# Nanobody mutations at a bacterial thioesterase surface

The site on this bacterial thioesterase domain-containing protein poses a mixed chemical problem. It consists largely of loops, in which hydrophobic side chains lie beside lysines and acidic residues. A binder has to cover the nonpolar patches without leaving charges or backbone groups stripped of water and unpaired. All structures here are modeled, so every effect on binding is a prediction and not a measurement.

Target sequence: MNSLKTERDYFKDSEYLLPIINAEATYIKPIKVADELTVNMSVTQLKDSSFELTYSFYKDNAILAKAKTVHVCVNKEKFEKTSIPEELNNHLIFHKNL

Starting nanobody (VHH, 124 residues): DVQLVESGGGLVHPGGSLRLSCAASGRTLSNYVVGWFRQAPGKDREFVAAIIWSLGTAYYADSVQGRFTISRDNDKNSVYLQMNSLKPEDTAVYYCAANEVGRGGLSSSSNAYWGRGTQVTVSS

Modelled complex:
């Protein structure tokens, strides 16, 4: 078994889903098809069953766009809100504190 | 305030296809999650598929992933479930459900709206 695929396989086989329930984007400057962008992502909110990711898109140290997504953890059996599983929650906490 | 009416059920042989429709009235579904559940005799109702209306993103139960496709039509205020490669295990009454995004999902609240269901039978 490939060790690099173990974490991805866990999310695929897990008993939960992470629907995005809100997404917003703000376009500051034009983005062209051939642009090479740097994307900074951060966890900007973390709750028991949901979290918010914020993205900033840069070219040459200039910000071109921002985006935000809100994710909710639901169980697969009933599509019902549930607490974020411990492994994922630890990753989100670690990333939020960086 | 939201009424959901399912249609498109029927009898089909294994390997066949059916398309279910769920027409909504009373409100537009722009702030809703809409989905399909099914219940076989003697079993609990189980999640099949859901779509987040505003984003168009879809989620599926493992048992139907790759075989079923949920979609929406804004003009008709309707949700569809295209069911391919049907198996006898897919035999059930299929229910359409809707709830506002942020209300805890589709089956966790008494405020979710449910249709009356449509029968799907997969049999030789």
């Amino acid at each position: 078994m490939n060790s690099l695929k173990t974490e991805r396989d866990y999310f695929k086989d897990s008993e939960y889903l992470l629907p995005i329930i809100n997404a917003e984007a703000t376009y500051i400057k034009p983005i062209k098809v051939a642009d090479e962008l740097t994307v900074n992502m951060s966890v900007t909110q973390l709750k028991d069953s949901s979290f918010e990711l914020t993205y900033s898109f840069y070219k040459d140290n200039a910000i071109l766009a921002k985006a935000k997504t809100v994710h909710v953890c639901v169980n697969k059996e009933k599509f019902e809100k549930t607490s974020i599983p411990e492994e994922l929650n630890n990753h989100l906490i670690f990333h939020k504190n960086l | 305030d939201v009424q959901l009416v399912e249609s498109g059920g029927g009898l089909v042989h294994p390997g066949g296809s059916l398309r279910l429709s769920c027409a909504a009235s009373g409100r537009t579904l722009s702030n809703y999650v809409v989905g399909w559940f099914r219940q076989a005799p003697g079993k609990d109702r189980e999640f099949v598929a859901a779509i987040i209306w505003s984003l168009g993103t879809a989620y599926y139960a493992d048992s139907v992933q790759g075989r079923f496709t949920i979609s929406r039509d804004n003009d008709k205020n309707s949700v569809y479930l295209q069911m391919n490669s049907l198996k006898p295990e897919d035999t059930a009454v299929y229910y359409c459900a809707a709830n506002e995004v942020g209300r805890g999902g589709l089956s966790s609240s008494s405020n979710a709206y449910w249709g009356r269901g449509t029968q799907v039978t997969v049999s030789s």

Numbering runs sequentially along each chain and follows no antibody scheme. All mutations are in the nanobody, and each candidate is compared with its parent sequence, the best design up to that point.

## 1. Leu55Phe, Tyr59Arg and Leu106Thr

In CDR2, Leu55 lies against target Ile20, Ile21 and Asn22, while Tyr59 contacts target Pro19 and Phe79 and hydrogen-bonds to the Ile20 backbone. Leu106 in CDR3 meets target Phe79 through both packing and a backbone bond. The candidate scores far below its parent, with no reliable binding pose. Three contacts change together, so the cause cannot be isolated.

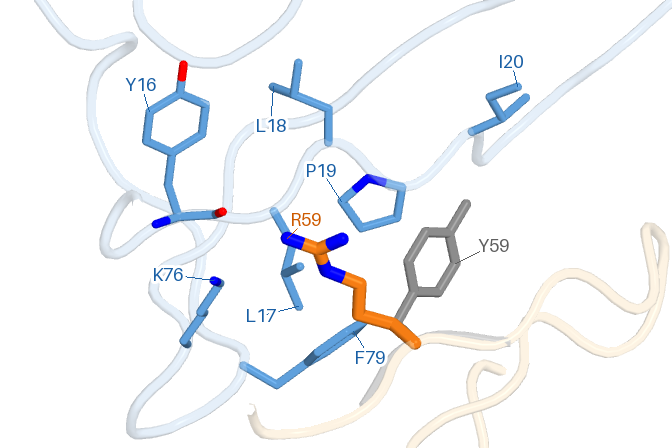
Tyr59Arg overlaid on the earlier pose near target Pro19, Ile20 and Phe79, with the old side chain gray, the new one orange and target residues blue. The close-ups each come from a single predicted structure, whose polar contacts are dashed; the discussion ignores those that don't recur across predictions.

## 2. Leu55Pro and Gly104Ser

Leu55 covers target residues 20–22, and Gly104 in CDR3 shares a backbone hydrogen bond with target Lys81. Predicted affinity is lower, and the binder's placement is uncertain. Proline has less reach than leucine and serine restricts the backbone more than glycine, so either could be responsible.

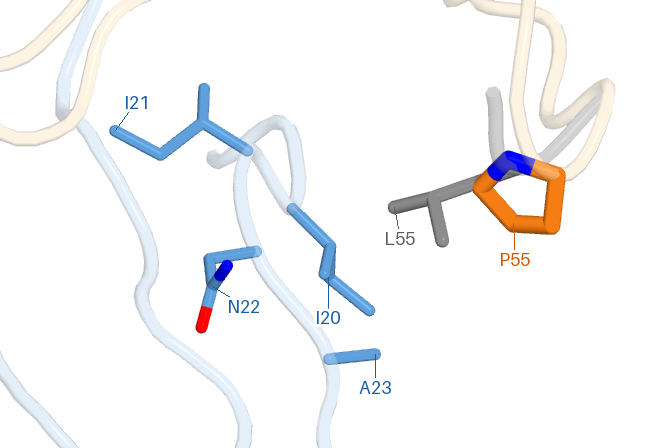
Leu55Pro beside target Ile20, Ile21, Asn22 and Ala23.

## 3. Ile52Val and Ser107Gly

Ile52 in CDR2 grazes target Pro19 and Ile20. Ser107 hydrogen-bonds to target Glu80 and the Lys78 backbone. This candidate is predicted to bind better and becomes the parent sequence. Val52 lightly contacts target Ile20 and Ile21, Gly107 only brushes residues 78–80, and framework Phe47 loses its packing on target Lys76. These contacts do not explain the gain, although glycine may let CDR3 settle more easily.

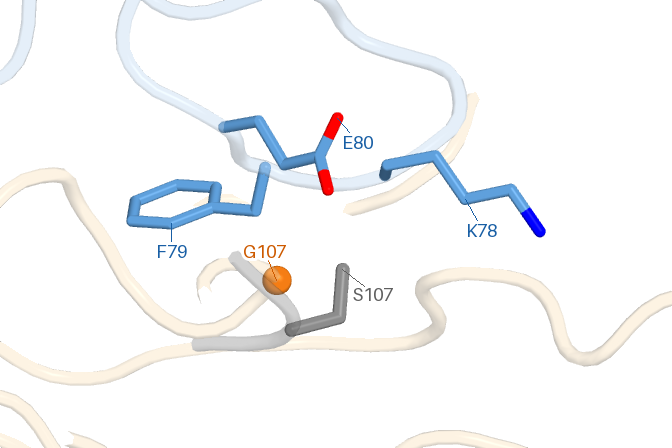
Ser107Gly beside target Lys78, Phe79 and Glu80.

## 4. Tyr59Pro and Ser108Ile

Tyr59 supplies its ring contacts and its bond to target Ile20, whereas Ser108 in CDR3 now only skims target Glu80. A much weaker binder is expected, and no dependable pose emerges. Proline offers neither an aromatic ring nor a hydroxyl, making it the likelier cause, though isoleucine near an acid may also be unfavorable.

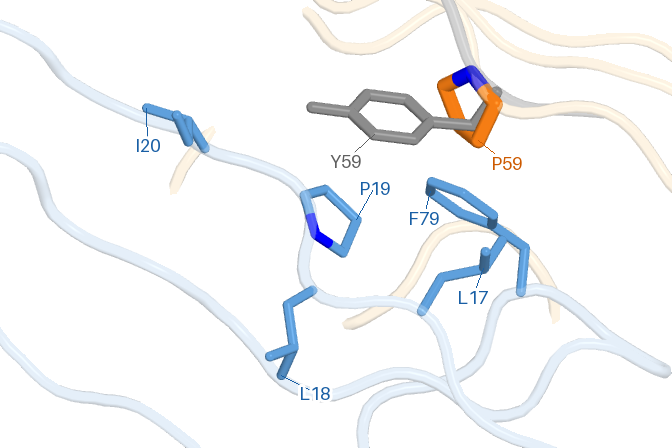
Tyr59Pro overlaid on the earlier pose near target Pro19, Ile20 and Phe79.

## 5. Val52Ile, Thr57Ser and Asn99Gly

Val52 and Thr57 sit in CDR2 at the edge of target Ile20, and Asn99 in CDR3 has no persistent target contact. Predicted affinity falls sharply, and the complex is poorly defined. So little contact cannot account for the loss; Asn99 may help hold CDR3 in shape.

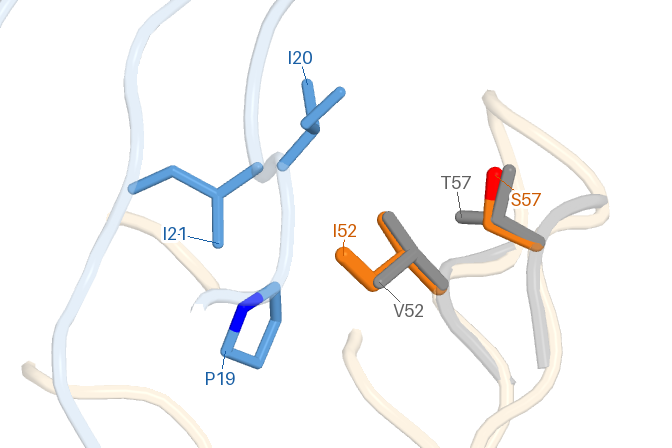
Val52Ile and Thr57Ser overlaid on the earlier pose near target Pro19, Ile20 and Ile21.

## 6. Tyr59Phe and Gly107Ser

Tyr59 hydrogen-bonds to the target Ile20 backbone, and Gly107 lies loosely along target residues 78–80. The pair scores far below the parent and cannot be placed reliably. Ser107 was compatible with a pose in the starting design, so suspicion falls on the missing tyrosine hydroxyl, though that change is not tested alone.

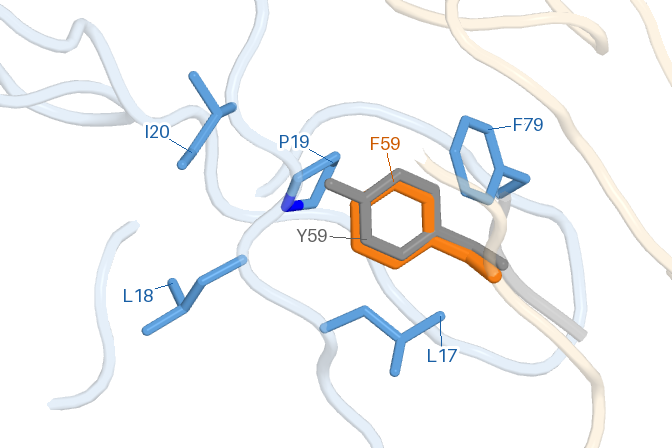
Tyr59Phe near target Pro19, Ile20 and Phe79.

## 7. Thr57Asn, Ala58Thr and Gly102Tyr

Thr57 grazes target Ile20, its neighbor Ala58 makes no lasting contact, and Gly102 in CDR3 brushes target Ile21 and Lys81. Predicted affinity is higher, and all three mutations are carried forward. Asn57 hydrogen-bonds to the target Ile20 backbone, Tyr102 lightly touches target Ile21 and Asn22, and Thr58 still makes no stable contact. The asparagine amide suits an exposed backbone group and is a plausible, unproven source of the gain.

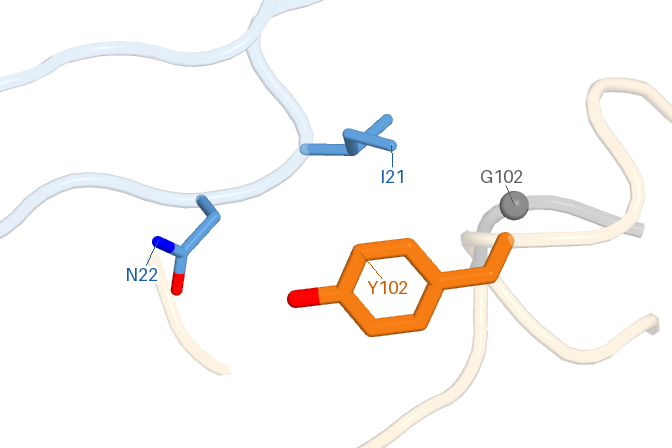
Gly102Tyr beside target Ile21 and Asn22.

## 8. Leu55Ser and Gly107Ala

In the new parent sequence, Leu55 spans target Ile20 through Ala23, and Gly107 forms a backbone bond with target Lys78. The candidate is predicted to bind far worse, without a trustworthy pose. Serine would uncover the hydrophobic patch, and alanine's methyl group may crowd the backbone pairing.

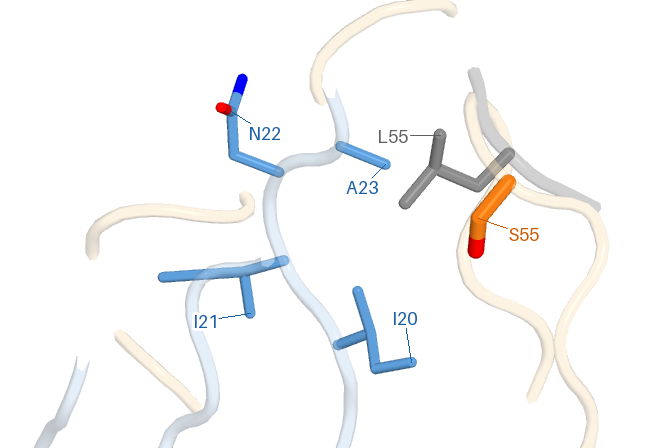
Leu55Ser beside target Ile20, Ile21, Asn22 and Ala23.

## 9. Leu55Glu, Tyr59Ile and Ser108Thr

Leu55 and Tyr59 hold the target segment around Ile20, while Ser108 rests on target Glu80 with a hydrogen bond from its backbone. Predicted affinity is much lower, and no convincing pose forms. Glutamate would bring charge to a largely nonpolar patch, and isoleucine cannot replace the tyrosine's hydrogen bond. Both may contribute.

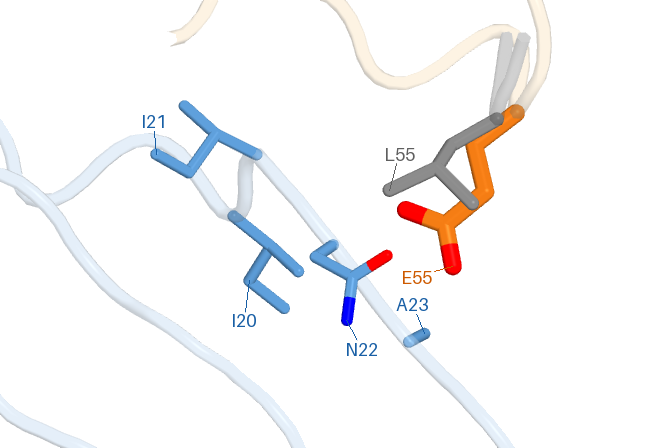
Leu55Glu overlaid on the earlier pose near target Ile20 through Ala23.

## 10. Val101Ala and Gly104Ala

In CDR3, Val101 makes slight contact with target Ile21, and Gly104 with target Val72, Val74 and Lys81. This candidate scores below its parent. The pose shifts, leaving Ala101 against target Ile21 and Ala104 skimming Lys81. Framework Phe37 and Phe47 gain packing on target Phe79, Leu17 and Lys76, but framework contacts with target Glu77 and Lys78 disappear. The net loss has no clear structural explanation.

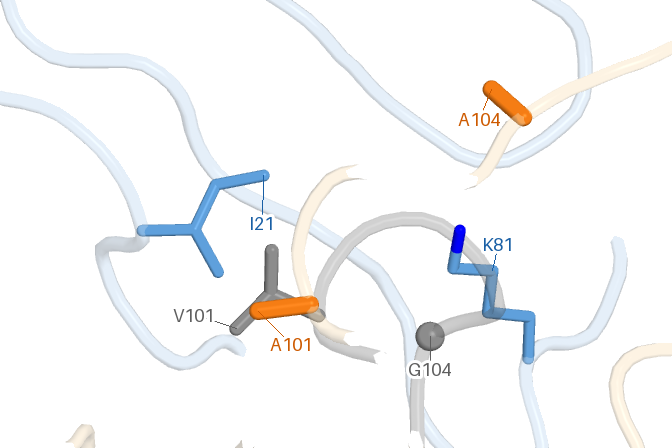
Gly104Ala and Val101Ala near target Ile21 and Lys81, with the old binder overlaid on the new pose.

## 11. Leu106Asn and Ala112Val

Leu106 leans on target Phe79 and pairs with its backbone, while Ala112 in CDR3 has no consistent contact. The candidate is expected to be a stronger binder and becomes the parent sequence. In a shifted pose, Asn106 hydrogen-bonds to target Asp48, Ser49 and Ser83 and rests against Thr82, and Val112 packs against target Phe79 and Glu80.

The framework trades the same contacts as in candidate 10, so that exchange alone is unlikely to explain the gain. The mutations may cooperate, with an amide reaching a polar cluster while valine takes over nonpolar contact with Phe79.

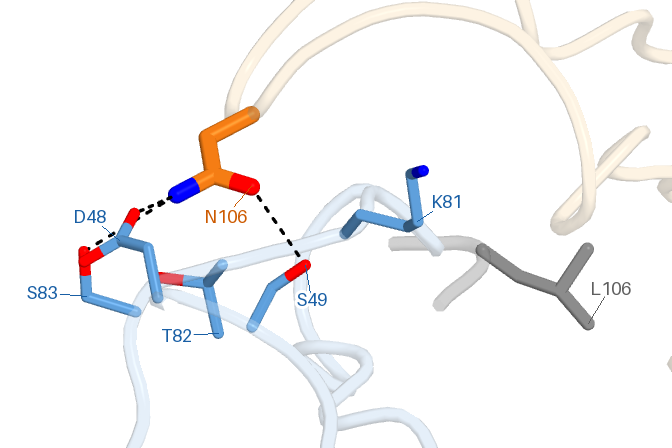
Leu106Asn near target Asp48, Ser49, Thr82 and Ser83, with the old binder overlaid on the new pose.

## 12. Leu55Met, Asn106Ser and Ser109Tyr

Leu55 covers target residues 20–22, Asn106 engages the polar cluster, and Ser109 in CDR3 grazes target Glu80. Predicted affinity drops. Met55 packs one residue along, on target Ile21 through Ala23, and Val52 replaces Val101 against Ile21. Tyr109 finds no steady partner, and Ser106 only brushes target Asp48. Serine is probably too short to maintain asparagine's three-way network.

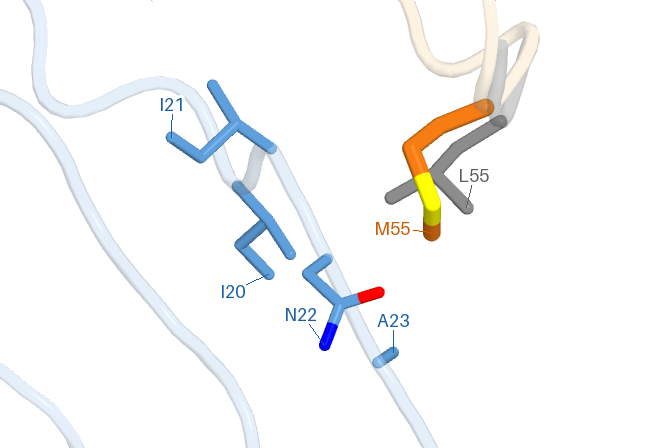
Leu55Met beside target Ile20, Ile21, Asn22 and Ala23.

## 13. Gly35Ser and Val101Lys

Gly35 in CDR1 lies just within reach of target Phe79. Val101 now packs against target Ile21 and Val72, and its backbone bonds to Lys81. The candidate is predicted to bind much worse. Ser35 still only grazes Phe79, and Lys101 hydrogen-bonds to the target Ile21 backbone. The pose moves, and binder Ala97 and Asn99 lose their hold on Phe79. A long, charged side chain probably fits poorly where valine bridged two hydrophobic residues.

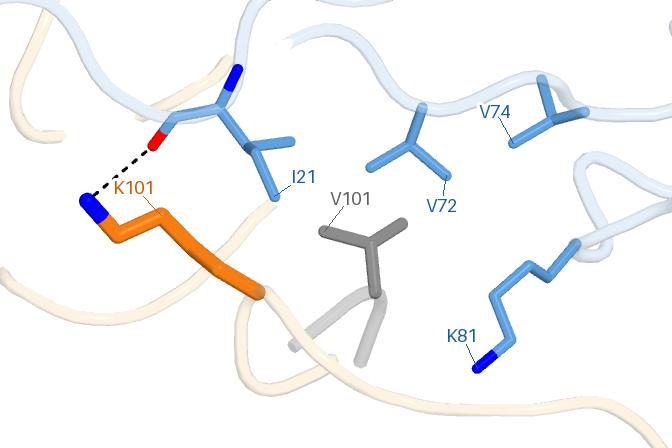
Val101Lys near target Ile21, Val72, Val74 and Lys81.

## 14. Gly104Trp and Asn106Tyr

The Gly104 backbone bonds to target Lys81, and Asn106 to target Asp48, Ser49 and Ser83. The result scores far below the parent. Trp104 keeps the bond and packs against target Val72 and Lys81, but Tyr106 merely skims Lys81. Val101 loses target Val72 and Lys81, Tyr102 loses its bond to the target Ile21 backbone, and binder Asp62 approaches the like-charged target Asp13. The two rings appear to displace more than they add.

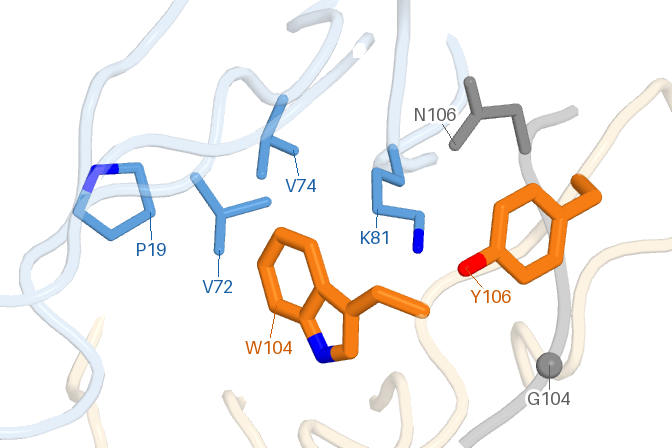
Gly104Trp and Asn106Tyr near target Val72, Val74 and Lys81, with the old binder overlaid on the new pose.

## 15. Tyr102Arg and Gly107Phe

Tyr102 rests on target Ile21 and bonds to its backbone, while Gly107 now pairs with the target Lys81 backbone. A far weaker binder is expected. Arg102 scarcely reaches Ile21, and Phe107 packs against Lys81 without the bond. Gly104 also loses its Lys81 bond, Val101 and Asn106 lose some packing, and binder Asp62 again nears target Asp13. Added bulk may pry CDR3 from the target backbone.

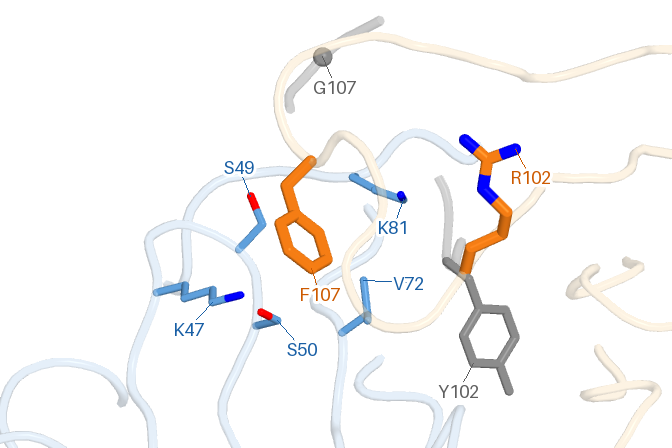
Gly107Phe and Tyr102Arg with target Ser49, Val72 and Lys81, the old binder overlaid on the new pose.

## 16. Gly35His and Leu55Phe

Gly35 sits at the edge of target Phe79, and Leu55 lies on target residues 20–22. Predicted affinity is far lower, with no well-defined pose. Histidine may crowd the space around Phe79, or phenylalanine may fit leucine's patch poorly.

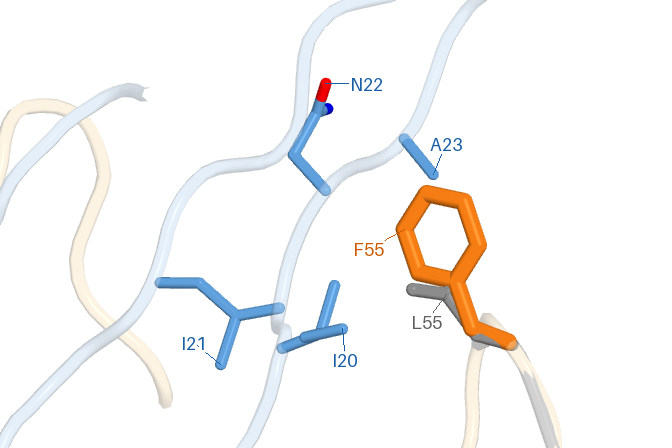
Leu55Phe overlaid on the earlier pose near target Ile20 through Ala23.

## 17. Leu55Phe and Val112Glu

Leu55 contacts the same patch, and Val112 packs against target Phe79 and Glu80. The candidate is predicted to bind far worse and lacks a reliable pose. Glu112 would place a negative charge beside another acid and a nonpolar ring. All three Leu55Phe candidates lose their pose, which implicates that mutation without isolating it.

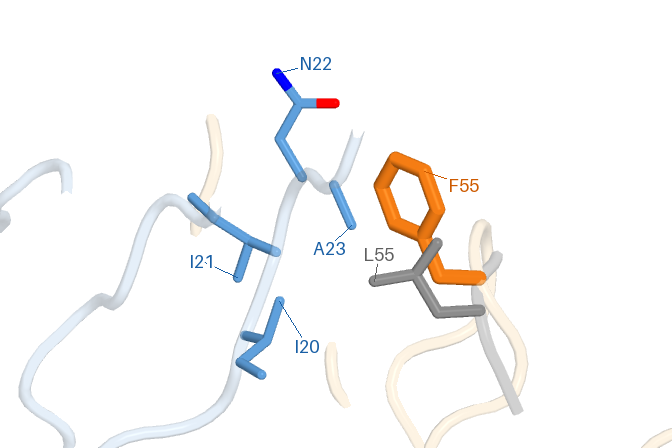
Leu55Phe beside target Ile20, Ile21, Asn22 and Ala23.

## What the predictions favor

Candidate 11 is the best design, carrying Ile52Val, Thr57Asn, Ala58Thr, Gly102Tyr, Leu106Asn, Ser107Gly and Ala112Val. Its predicted affinity is far higher than that of the starting nanobody, although the modeled interface is only moderately certain.

Final sequence: DVQLVESGGGLVHPGGSLRLSCAASGRTLSNYVVGWFRQAPGKDREFVAAIVWSLGNTYYADSVQGRFTISRDNDKNSVYLQMNSLKPEDTAVYYCAANEVYRGGNGSSSNVYWGRGTQVTVSS

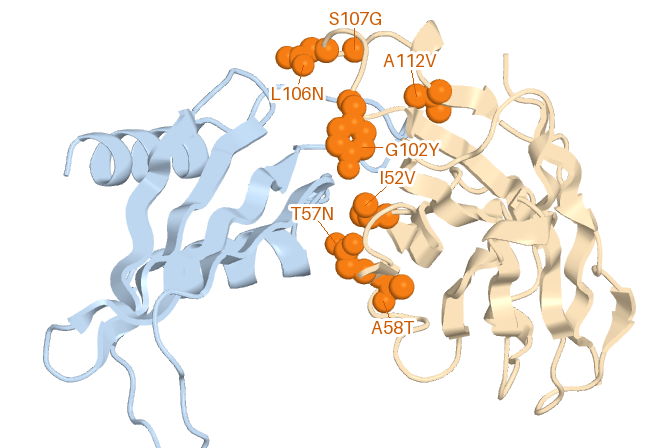
The final complex, with the target pale blue, the binder pale orange and side chains that differ from the start as orange spheres.

Because every candidate combines mutations, preferences at single positions remain inferences. Along target residues 19–22, the predictions favor leucine at binder position 55, with Asn57, Tyr59 and Tyr102 hydrogen-bonding to the target backbone. A compact hydrophobic residue at 101 bridges target Ile21 and Val72. Target Phe79 is enclosed by binder Val33, Phe37, Ala50, Ala97, Asn99, Val112 and Trp114, and framework Phe47 covers target Leu17 and Lys76. Glycines at 104 and 107 let the CDR3 backbone bond to target Lys81, while an amide at 106 suits target Asp48, Ser49 and Ser83.

The predictions disfavor replacing Leu55 or Tyr59, enlarging the glycines at 35, 104 and 107, and introducing charge at 55, 101, 102 or 112. Overall, they favor modest hydrophobic side chains on the nonpolar patches, neutral hydrogen-bonding groups beside them, and room for CDR3 to lie close to the target backbone.